# Design review: a nanobody against a Bacillus cereus group restriction endonuclease

The starting design is a nanobody (VHH) that sits against a largely helical surface of its target, a restriction endonuclease from the Bacillus cereus group.

Target sequence: MDRYQFEEFVAQLFQNMGYKTEVTSSSGDYGIDVIARRKGLNIGIQAKRYSDKVPNKAVQEVIAGIAFYNLGRGLVITNNYYTKQAQNQAKSTNVLLWDRDILQQKLREVYGDMKNLDKRE

Starting nanobody: QVQLVESGGGLVQAGGSLRLSCAASGYSLGNLRVGWFRQAPGKEREGVAAMIEFVGFMLYADSVKGRFTISRDKGKNTVYLQMDSLKPEDTATYYCAAKKFPPRIPSFWQWGQGTQVTVSS

Predicted complex (target, then binder):
Amino acid sequence: MDRYQFEEFVAQLFQNMGYKTEVTSSSGDYGIDVIARRKGLNIGIQAKRYSDKVPNKAVQEVIAGIAFYNLGRGLVITNNYYTKQAQNQAKSTNVLLWDRDILQQKLREVYGDMKNLDKRE
Amino acid sequence: QVQLVESGGGLVQAGGSLRLSCAASGYSLGNLRVGWFRQAPGKEREGVAAMIEFVGFMLYADSVKGRFTISRDKGKNTVYLQMDSLKPEDTATYYCAAKKFPPRIPSFWQWGQGTQVTVSS
Repeated sequence: MDRYQFEEFVAQLFQNMGYKTEVTSSSGDYGIDVIARRKGLNIGIQAKRYSDKVPNKAVQEVIAGIAFYNLGRGLVITNNYYTKQAQNQAKSTNVLLWDRDILQQKLREVYGDMKNLDKRE
Repeated sequence: QVQLVESGGGLVQAGGSLRLSCAASGYSLGNLRVGWFRQAPGKEREGVAAMIEFVGFMLYADSVKGRFTISRDKGKNTVYLQMDSLKPEDTATYYCAAKKFPPRIPSFWQWGQGTQVTVSS
């Protein structure tokens, strides 16, 4: 699964959670891959797949990106885990971190109904 | 357009095992949501197992948890359903189905032809 497919996956996940979503251009988009919007909440999302532990640079990129796009909240999503430095930096910002465990929980919440599996989407 | 061919069905005594195969062509299964479904005569089709492999997400119907295992062979572009401790109520036509993931536009499940599993007491 390449990088752009993971971004589309994240966009679809948030759409199924009730957001309007936009995948930003892959070139020079200021650290935001997906913008998710609903009433009272606009989130700039960076999607990191297959990295080792995600470093604090990801948090820094999202901080800059939410300022550029004039968004109230940032989110980094990975199928992996974060370094301690990334966790510490995120605490003092409007940037949330979803690691593999949180991602799995969200997937179960959105896609976990086996009785209606073929009817979703 | 992905095409799916199931195999491995047959007659088996209760308590026995079968392994169903679903060979895909025209598209990589690693980029698909893949599921196994079943339908017994006079009953509605039900989901049995599903996977989104690139994020390590697996689902099972409660009736098969602990007995059935979905898996994939990347080298053969094939998805398996290992069925252990089979019961007469598992008798059904089993279908493999796949859907592109993540879709940019709504997409539909592509279905295999089905393979019969009959479990005798």

Numbering runs sequentially along each chain and follows no antibody scheme. All structures and outcomes here are computed predictions, untested by experiment.

CDR2 lays Phe54, Val55, Phe57 and Leu59 across a target surface that includes Phe9, Leu107, Arg108 and Met114. In CDR3, Phe101 rests against target Phe9 and Tyr111, while Pro102 and Pro103 meet target Glu8 and Gln12. Binder Arg33 and Lys99 form salt bridges with target Glu121, and binder Phe37 and Trp109 cover target Leu117 and Asp118.

Every mutation is in the binder, and each mutant is compared with the template, the best design so far.

## 1. Phe57 to Tyr

With Phe57 changed to Tyr in CDR2, the modelled interface deteriorates. Phenylalanine lies against target Leu107 and Arg108, whereas the mutant cannot be placed with confidence. The added hydroxyl may be hard to accommodate there, but no reliable pose confirms this. Phe57 stays.

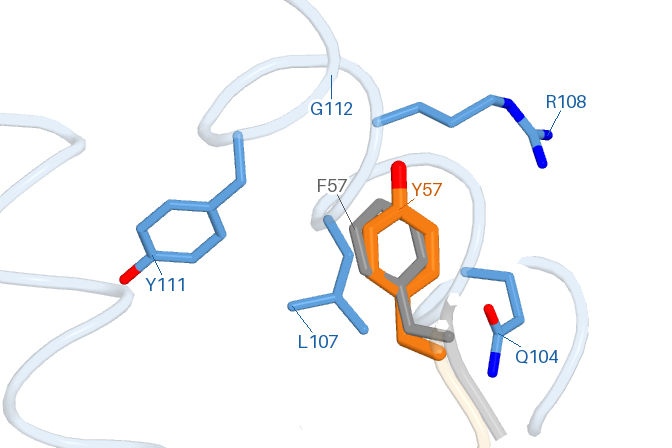
Phe57 to Tyr beside target Leu107 and Arg108, with the old side chain gray, the new one orange and target residues blue. Each close-up shows one of several predicted models, with close polar atoms joined by dashes; the discussion ignores those that don't recur across predictions.

## 2. Phe54 to Tyr

Mutating Phe54 to Tyr in CDR2 leaves the modelled interface about the same. The ring keeps target Phe9, trades target Met1 for Gln5, and its backbone now hydrogen-bonds to target Arg49. Elsewhere, binder Phe37, Lys99 and Pro103 lose contacts with target Asp118, Arg120 and Gln12, respectively. The gains and losses may cancel, and the template is unchanged.

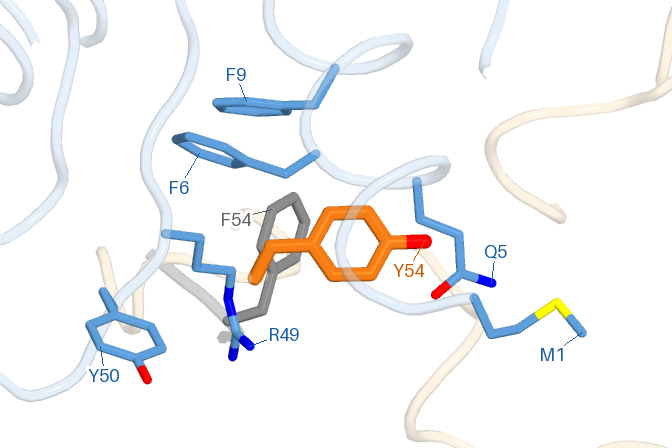
Phe54 to Tyr among target Met1, Gln5, Phe9 and Arg49.

## 3. Phe57 to Trp

Phe57 to Trp makes the modelled interface deteriorate. Again, packing against target Leu107 and Arg108 gives way to an uncertain pose. Since both larger aromatics fare worse, this site probably has limited tolerance for extra bulk or polarity. The starting design remains the template.

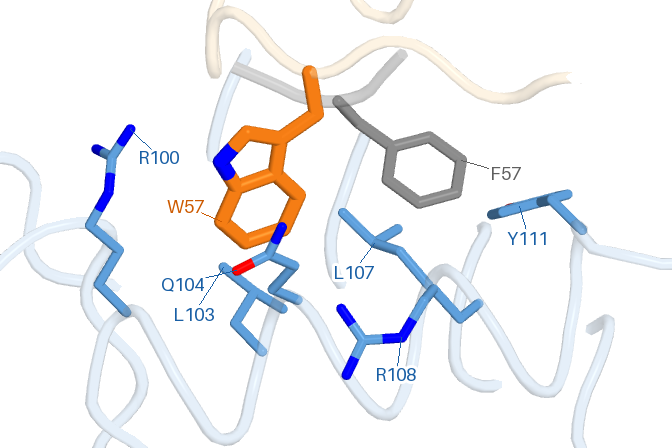
Phe57 to Trp near target Gln104, Leu107 and Arg108.

## 4. Pro103 to Asp

When Pro103 is changed to Asp in CDR3, the modelled interface improves. Proline simply rests against target Gln12, while aspartate hydrogen-bonds to it through both backbone and side chain. A polar partner plausibly suits the glutamine amide better. Binder Arg33 also gains a hydrogen bond to the backbone of target Tyr111, although binder Lys99 loses its bond to target Arg120. Asp103 is carried forward.

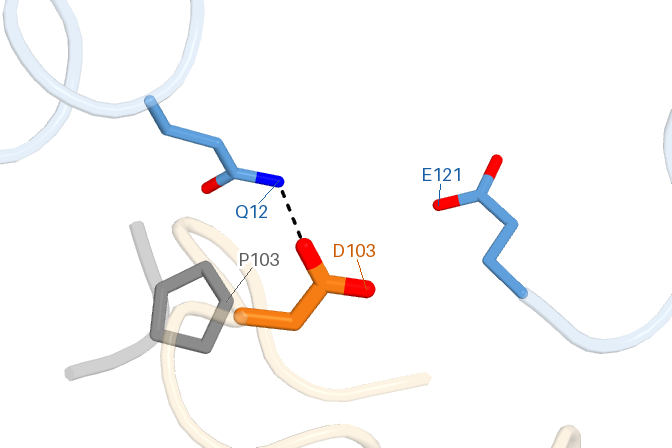
Pro103 to Asp with target Gln12 and Glu121.

## 5. Asn31 to Tyr

Asn31 to Tyr, in CDR1, makes no appreciable difference to the modelled interface. A hydrogen bond to target Gln5 becomes packing against the same residue, and binder Trp109 loses its bond to the backbone of target Leu117. The position seems to tolerate either kind of contact. The template keeps Asn31.

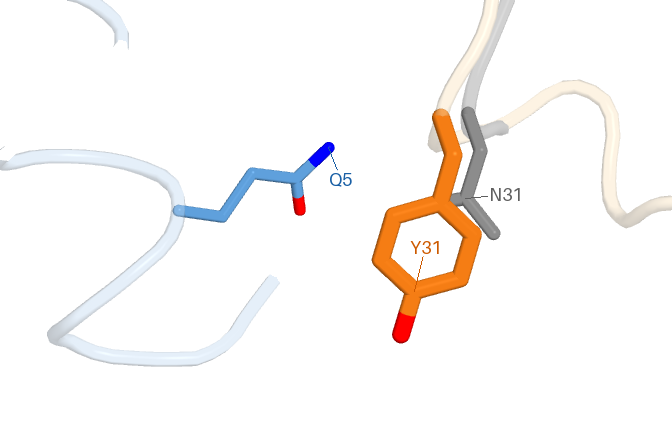
Asn31 to Tyr next to target Gln5.

## 6. Arg33 to Ile

On changing Arg33 to Ile in CDR1, the modelled interface deteriorates. Arginine lies against target Tyr111 and hydrogen-bonds to its backbone. Isoleucine, which is shorter and has no side-chain donor, makes no lasting target contact. Framework residues Arg45 and Trp111 also lose their contacts with target Asp118. Arg33 is retained.

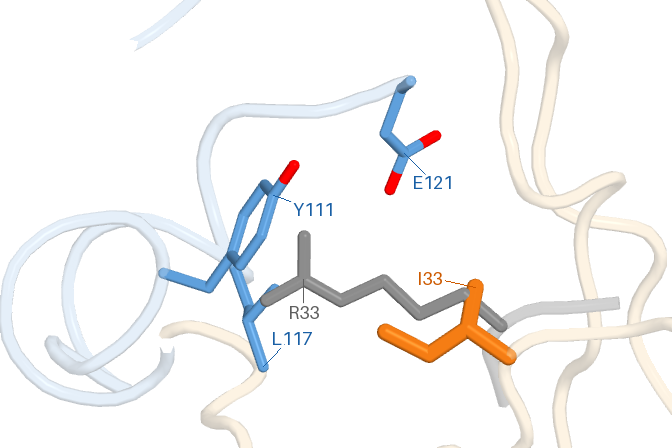
Arg33 to Ile with target Tyr111, Leu117 and Glu121.

## 7. Phe57 to Arg, Phe101 to Gln and Phe108 to Gln

This mutant combines Phe57 to Arg in CDR2 with Phe101 to Gln and Phe108 to Gln in CDR3, and the modelled interface deteriorates sharply. In the template, Phe57 covers target Leu107 and Arg108, Phe101 covers target Phe9 and Tyr111, and Phe108 has no consistent partner. The mutant has no dependable pose. Lost hydrophobic packing is a likely cause, but no single mutation can be blamed, and none is kept.

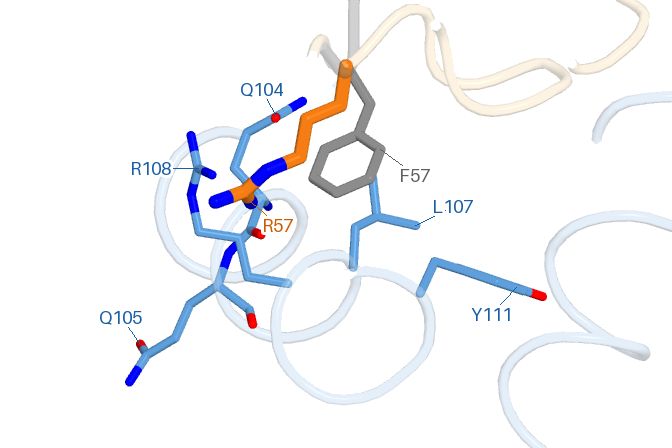
Phe57 to Arg near target Leu107 and Arg108, with the mutant laid onto the template's pose.

## 8. Phe54 to Leu

Phe54 to Leu improves the modelled interface. Where phenylalanine meets target Met1 and Phe9, leucine nestles against target Gln5, Phe9 and Arg49, with its backbone hydrogen-bonded to that arginine. Tyrosine makes the same bond without a net gain, so the advantage may lie in how the smaller, branched side chain fits. Leu54 joins the template, despite the loss of the side-chain bond from binder Asp103 to target Gln12.

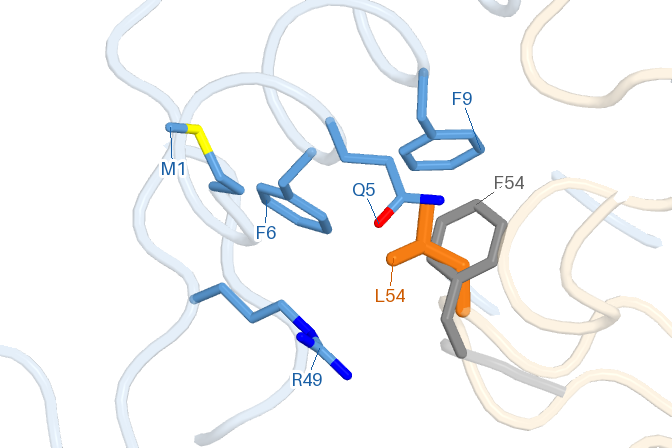
Phe54 to Leu among target Met1, Gln5, Phe9 and Arg49.

## 9. Phe108 to Pro

With Phe108 mutated to Pro in CDR3, the modelled interface improves. In this template the phenylalanine leans on target Arg120, which proline only grazes. The new contacts appear elsewhere in the loop: binder Asp103 recovers its hydrogen bond to target Gln12, and binder Arg104 gains one to target Gln15. Proline restricts the backbone and may favor a loop shape that presents these side chains well. Pro108 is adopted.

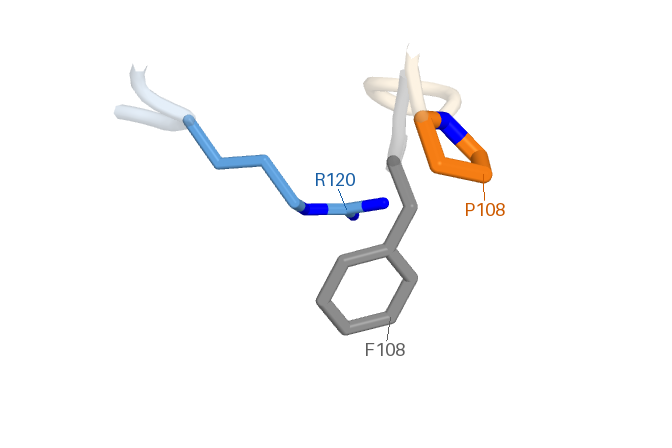
Phe108 to Pro beside target Arg120.

## 10. Arg33 to Tyr

Arg33 to Tyr causes a large deterioration in the modelled interface. Tyrosine preserves both the packing and the hydrogen bond with target Tyr111 and even reaches target Leu117, so its own contacts do not explain the result. Disruption elsewhere may contribute, as binder Ile52 leaves target Tyr111 and binder Arg104 loses target Gln12 and Gln15. The template stands.

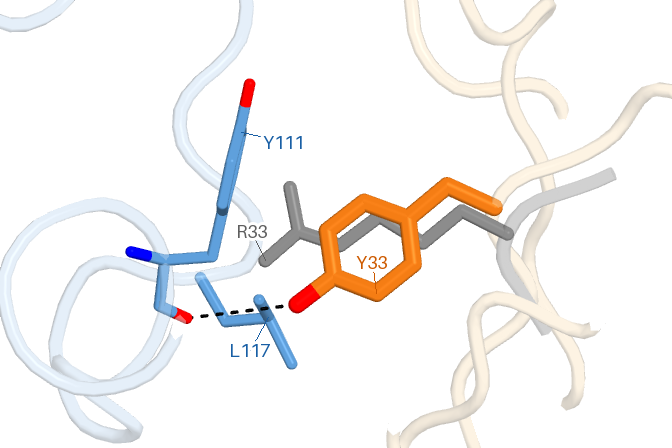
Arg33 to Tyr with target Tyr111 and Leu117.

## 11. Met58 to Arg

After Met58 is changed to Arg in CDR2, the modelled interface is essentially unchanged. Neither side chain holds a persistent contact with the target, which probably explains why the added charge matters so little. Met58 remains.

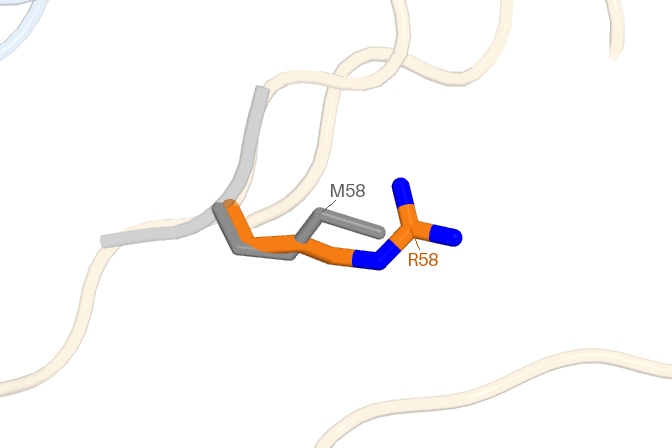
Met58 to Arg, with no target residue close enough to be drawn.

## 12. Asn31 to Thr, Arg33 to Phe and Gly56 to Thr

Asn31 to Thr and Arg33 to Phe in CDR1 come with Gly56 to Thr in CDR2, and the modelled interface deteriorates markedly. Thr31 only brushes target Gln5, to which asparagine hydrogen-bonds. Phe33 lies against target Tyr111 and Leu117 but lacks arginine's bond to the target backbone. Binder Gly30 and Ile52 also lose contacts with target Gln5 and Tyr111, respectively.

New backbone hydrogen bonds, from Thr56 to target Gln104 and from binder Gly47 to target Met114, do not compensate. The earlier mutants make position 33 a suspect, although its effect is not isolated here. The whole set is dropped.

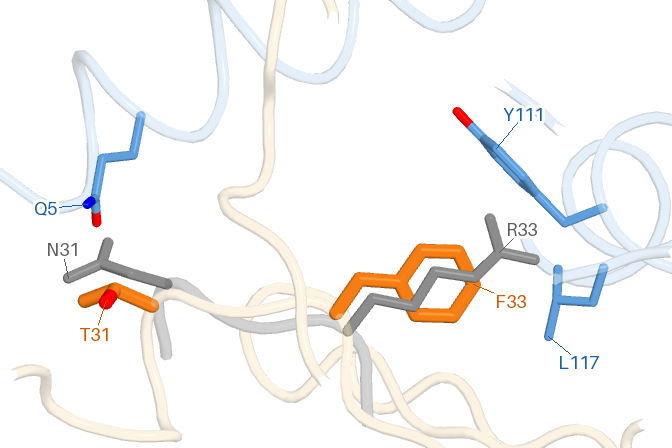
Arg33 to Phe and Asn31 to Thr with target Gln5, Tyr111 and Leu117.

## 13. Arg33 to Leu, Phe101 to Leu and Pro102 to Ser

Together, Arg33 to Leu, Phe101 to Leu and Pro102 to Ser make the modelled interface deteriorate. Leu33 still touches target Tyr111 but loses the hydrogen bond. In CDR3, Leu101 keeps target Phe9 without reaching Tyr111, and Ser102 exchanges packing against target Gln5, Glu8 and Phe9 for a backbone bond to target Gln12.

Other contacts shift both ways: binder Ile52 gains target Phe9, for example, while binder Val55 loses target Leu107. Thinner contact around target Tyr111 may matter, but the individual effects cannot be separated. None of the mutations is retained.

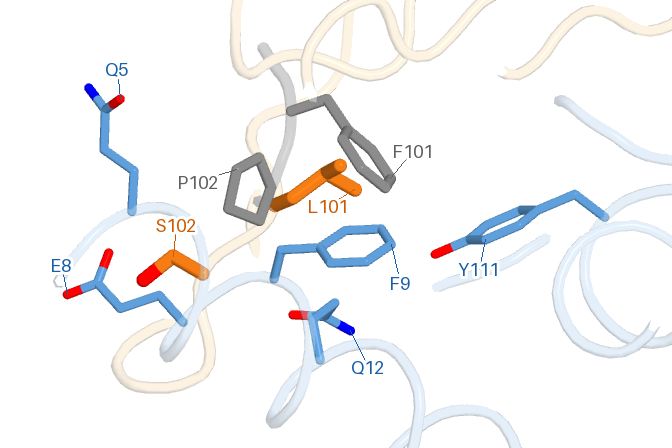
Phe101 to Leu and Pro102 to Ser with target Glu8, Phe9, Gln12 and Tyr111.

## 14. Asn31 to Asp, Gly56 to Asp and Ile105 to Pro

With Asn31 to Asp, Gly56 to Asp and Ile105 to Pro, one in each CDR, the modelled interface improves. Gly56 only skims target Asn79 and Gln104. Asp56 lies against target Arg100, forms a salt bridge with it, and hydrogen-bonds through its backbone to target Gln104.

Asp31 preserves the bond to target Gln5, position 105 has no stable target contact before or after, and binder Pro102 loses target Gln5. The new charge pair is the most visible explanation, though this mutant alone cannot establish it. All three mutations enter the template.

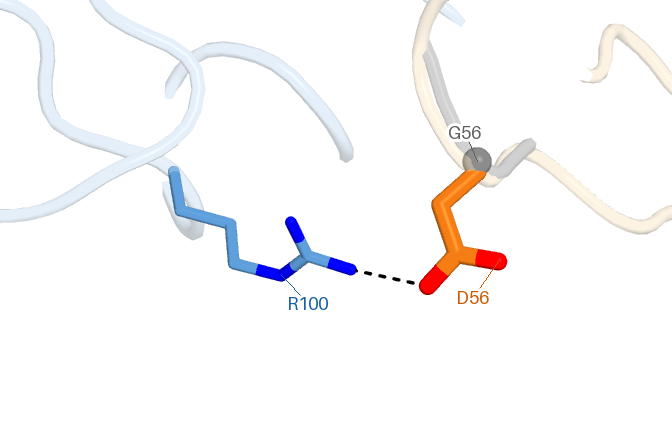
Gly56 to Asp beside target Arg100.

## 15. Asp56 to Gly

When Asp56 is returned to Gly, the modelled interface deteriorates. The salt bridge and packing with target Arg100 disappear, and only a glancing contact with target Gln104 remains. Binder Pro102 trades target Gln12 for Gln5, and binder Trp109 loses its packing against target Leu117. Because Asp31 and Pro105 are still present, this isolates a contribution from Asp56, probably through its pairing with the arginine. Asp56 stays.

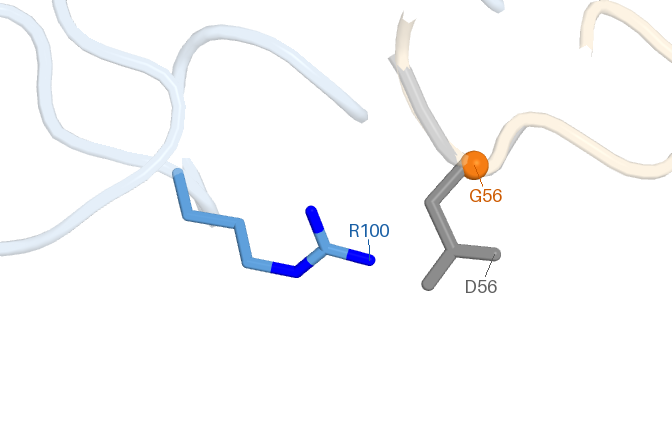
Asp56 to Gly beside target Arg100.

## The final design and what the target wants

The best design is mutant 14, whose modelled interface is greatly improved over the start and confidently predicted. It carries Asn31 to Asp, Phe54 to Leu, Gly56 to Asp, Pro103 to Asp, Ile105 to Pro and Phe108 to Pro.

Final nanobody: QVQLVESGGGLVQAGGSLRLSCAASGYSLGDLRVGWFRQAPGKEREGVAAMIELVDFMLYADSVKGRFTISRDKGKNTVYLQMDSLKPEDTATYYCAAKKFPDRPPSPWQWGQGTQVTVSS

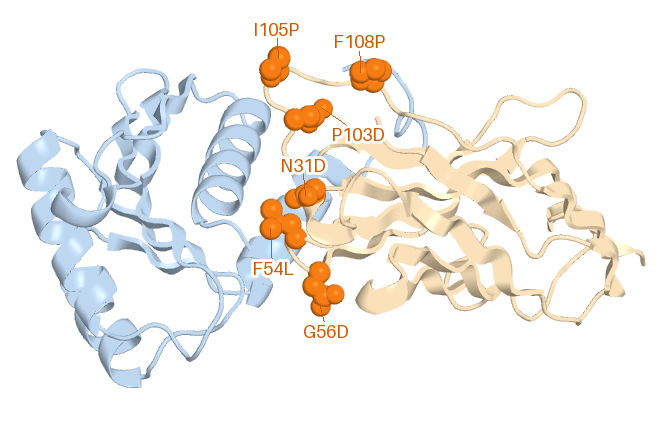
The final complex, with the target pale blue, the binder pale orange and side chains that differ from the start shown as orange spheres.

The predictions favor hydrophobic cover over target Phe9, Leu107 and Tyr111, supplied by binder Ile52, Leu54, Val55, Phe57 and Phe101. Leucine does better than either aromatic tried at position 54, while phenylalanine does best at 57. Binder Phe37, Arg45, Trp109 and Trp111 extend the interface onto the target loop bearing Leu117 and Asp118, although no mutant tests them.

Around that core, the predictions favor matched polar partners: Arg33 for target Tyr111 and Glu121, Asp56 for target Arg100, and Asp103 for target Gln12. Proline is preferred at 108, possibly because it helps position CDR3, whose Arg104 reaches target Glu8 and Gln15. Positions 31 and 58 tolerate the single changes tried, and the separate value of Asp31 and Pro105 is unknown.

On these predictions, the changes to avoid are a hydrophobic or aromatic replacement for Arg33, a larger aromatic at 57, a return to glycine at 56, and polar residues at 57, 101 and 108 together.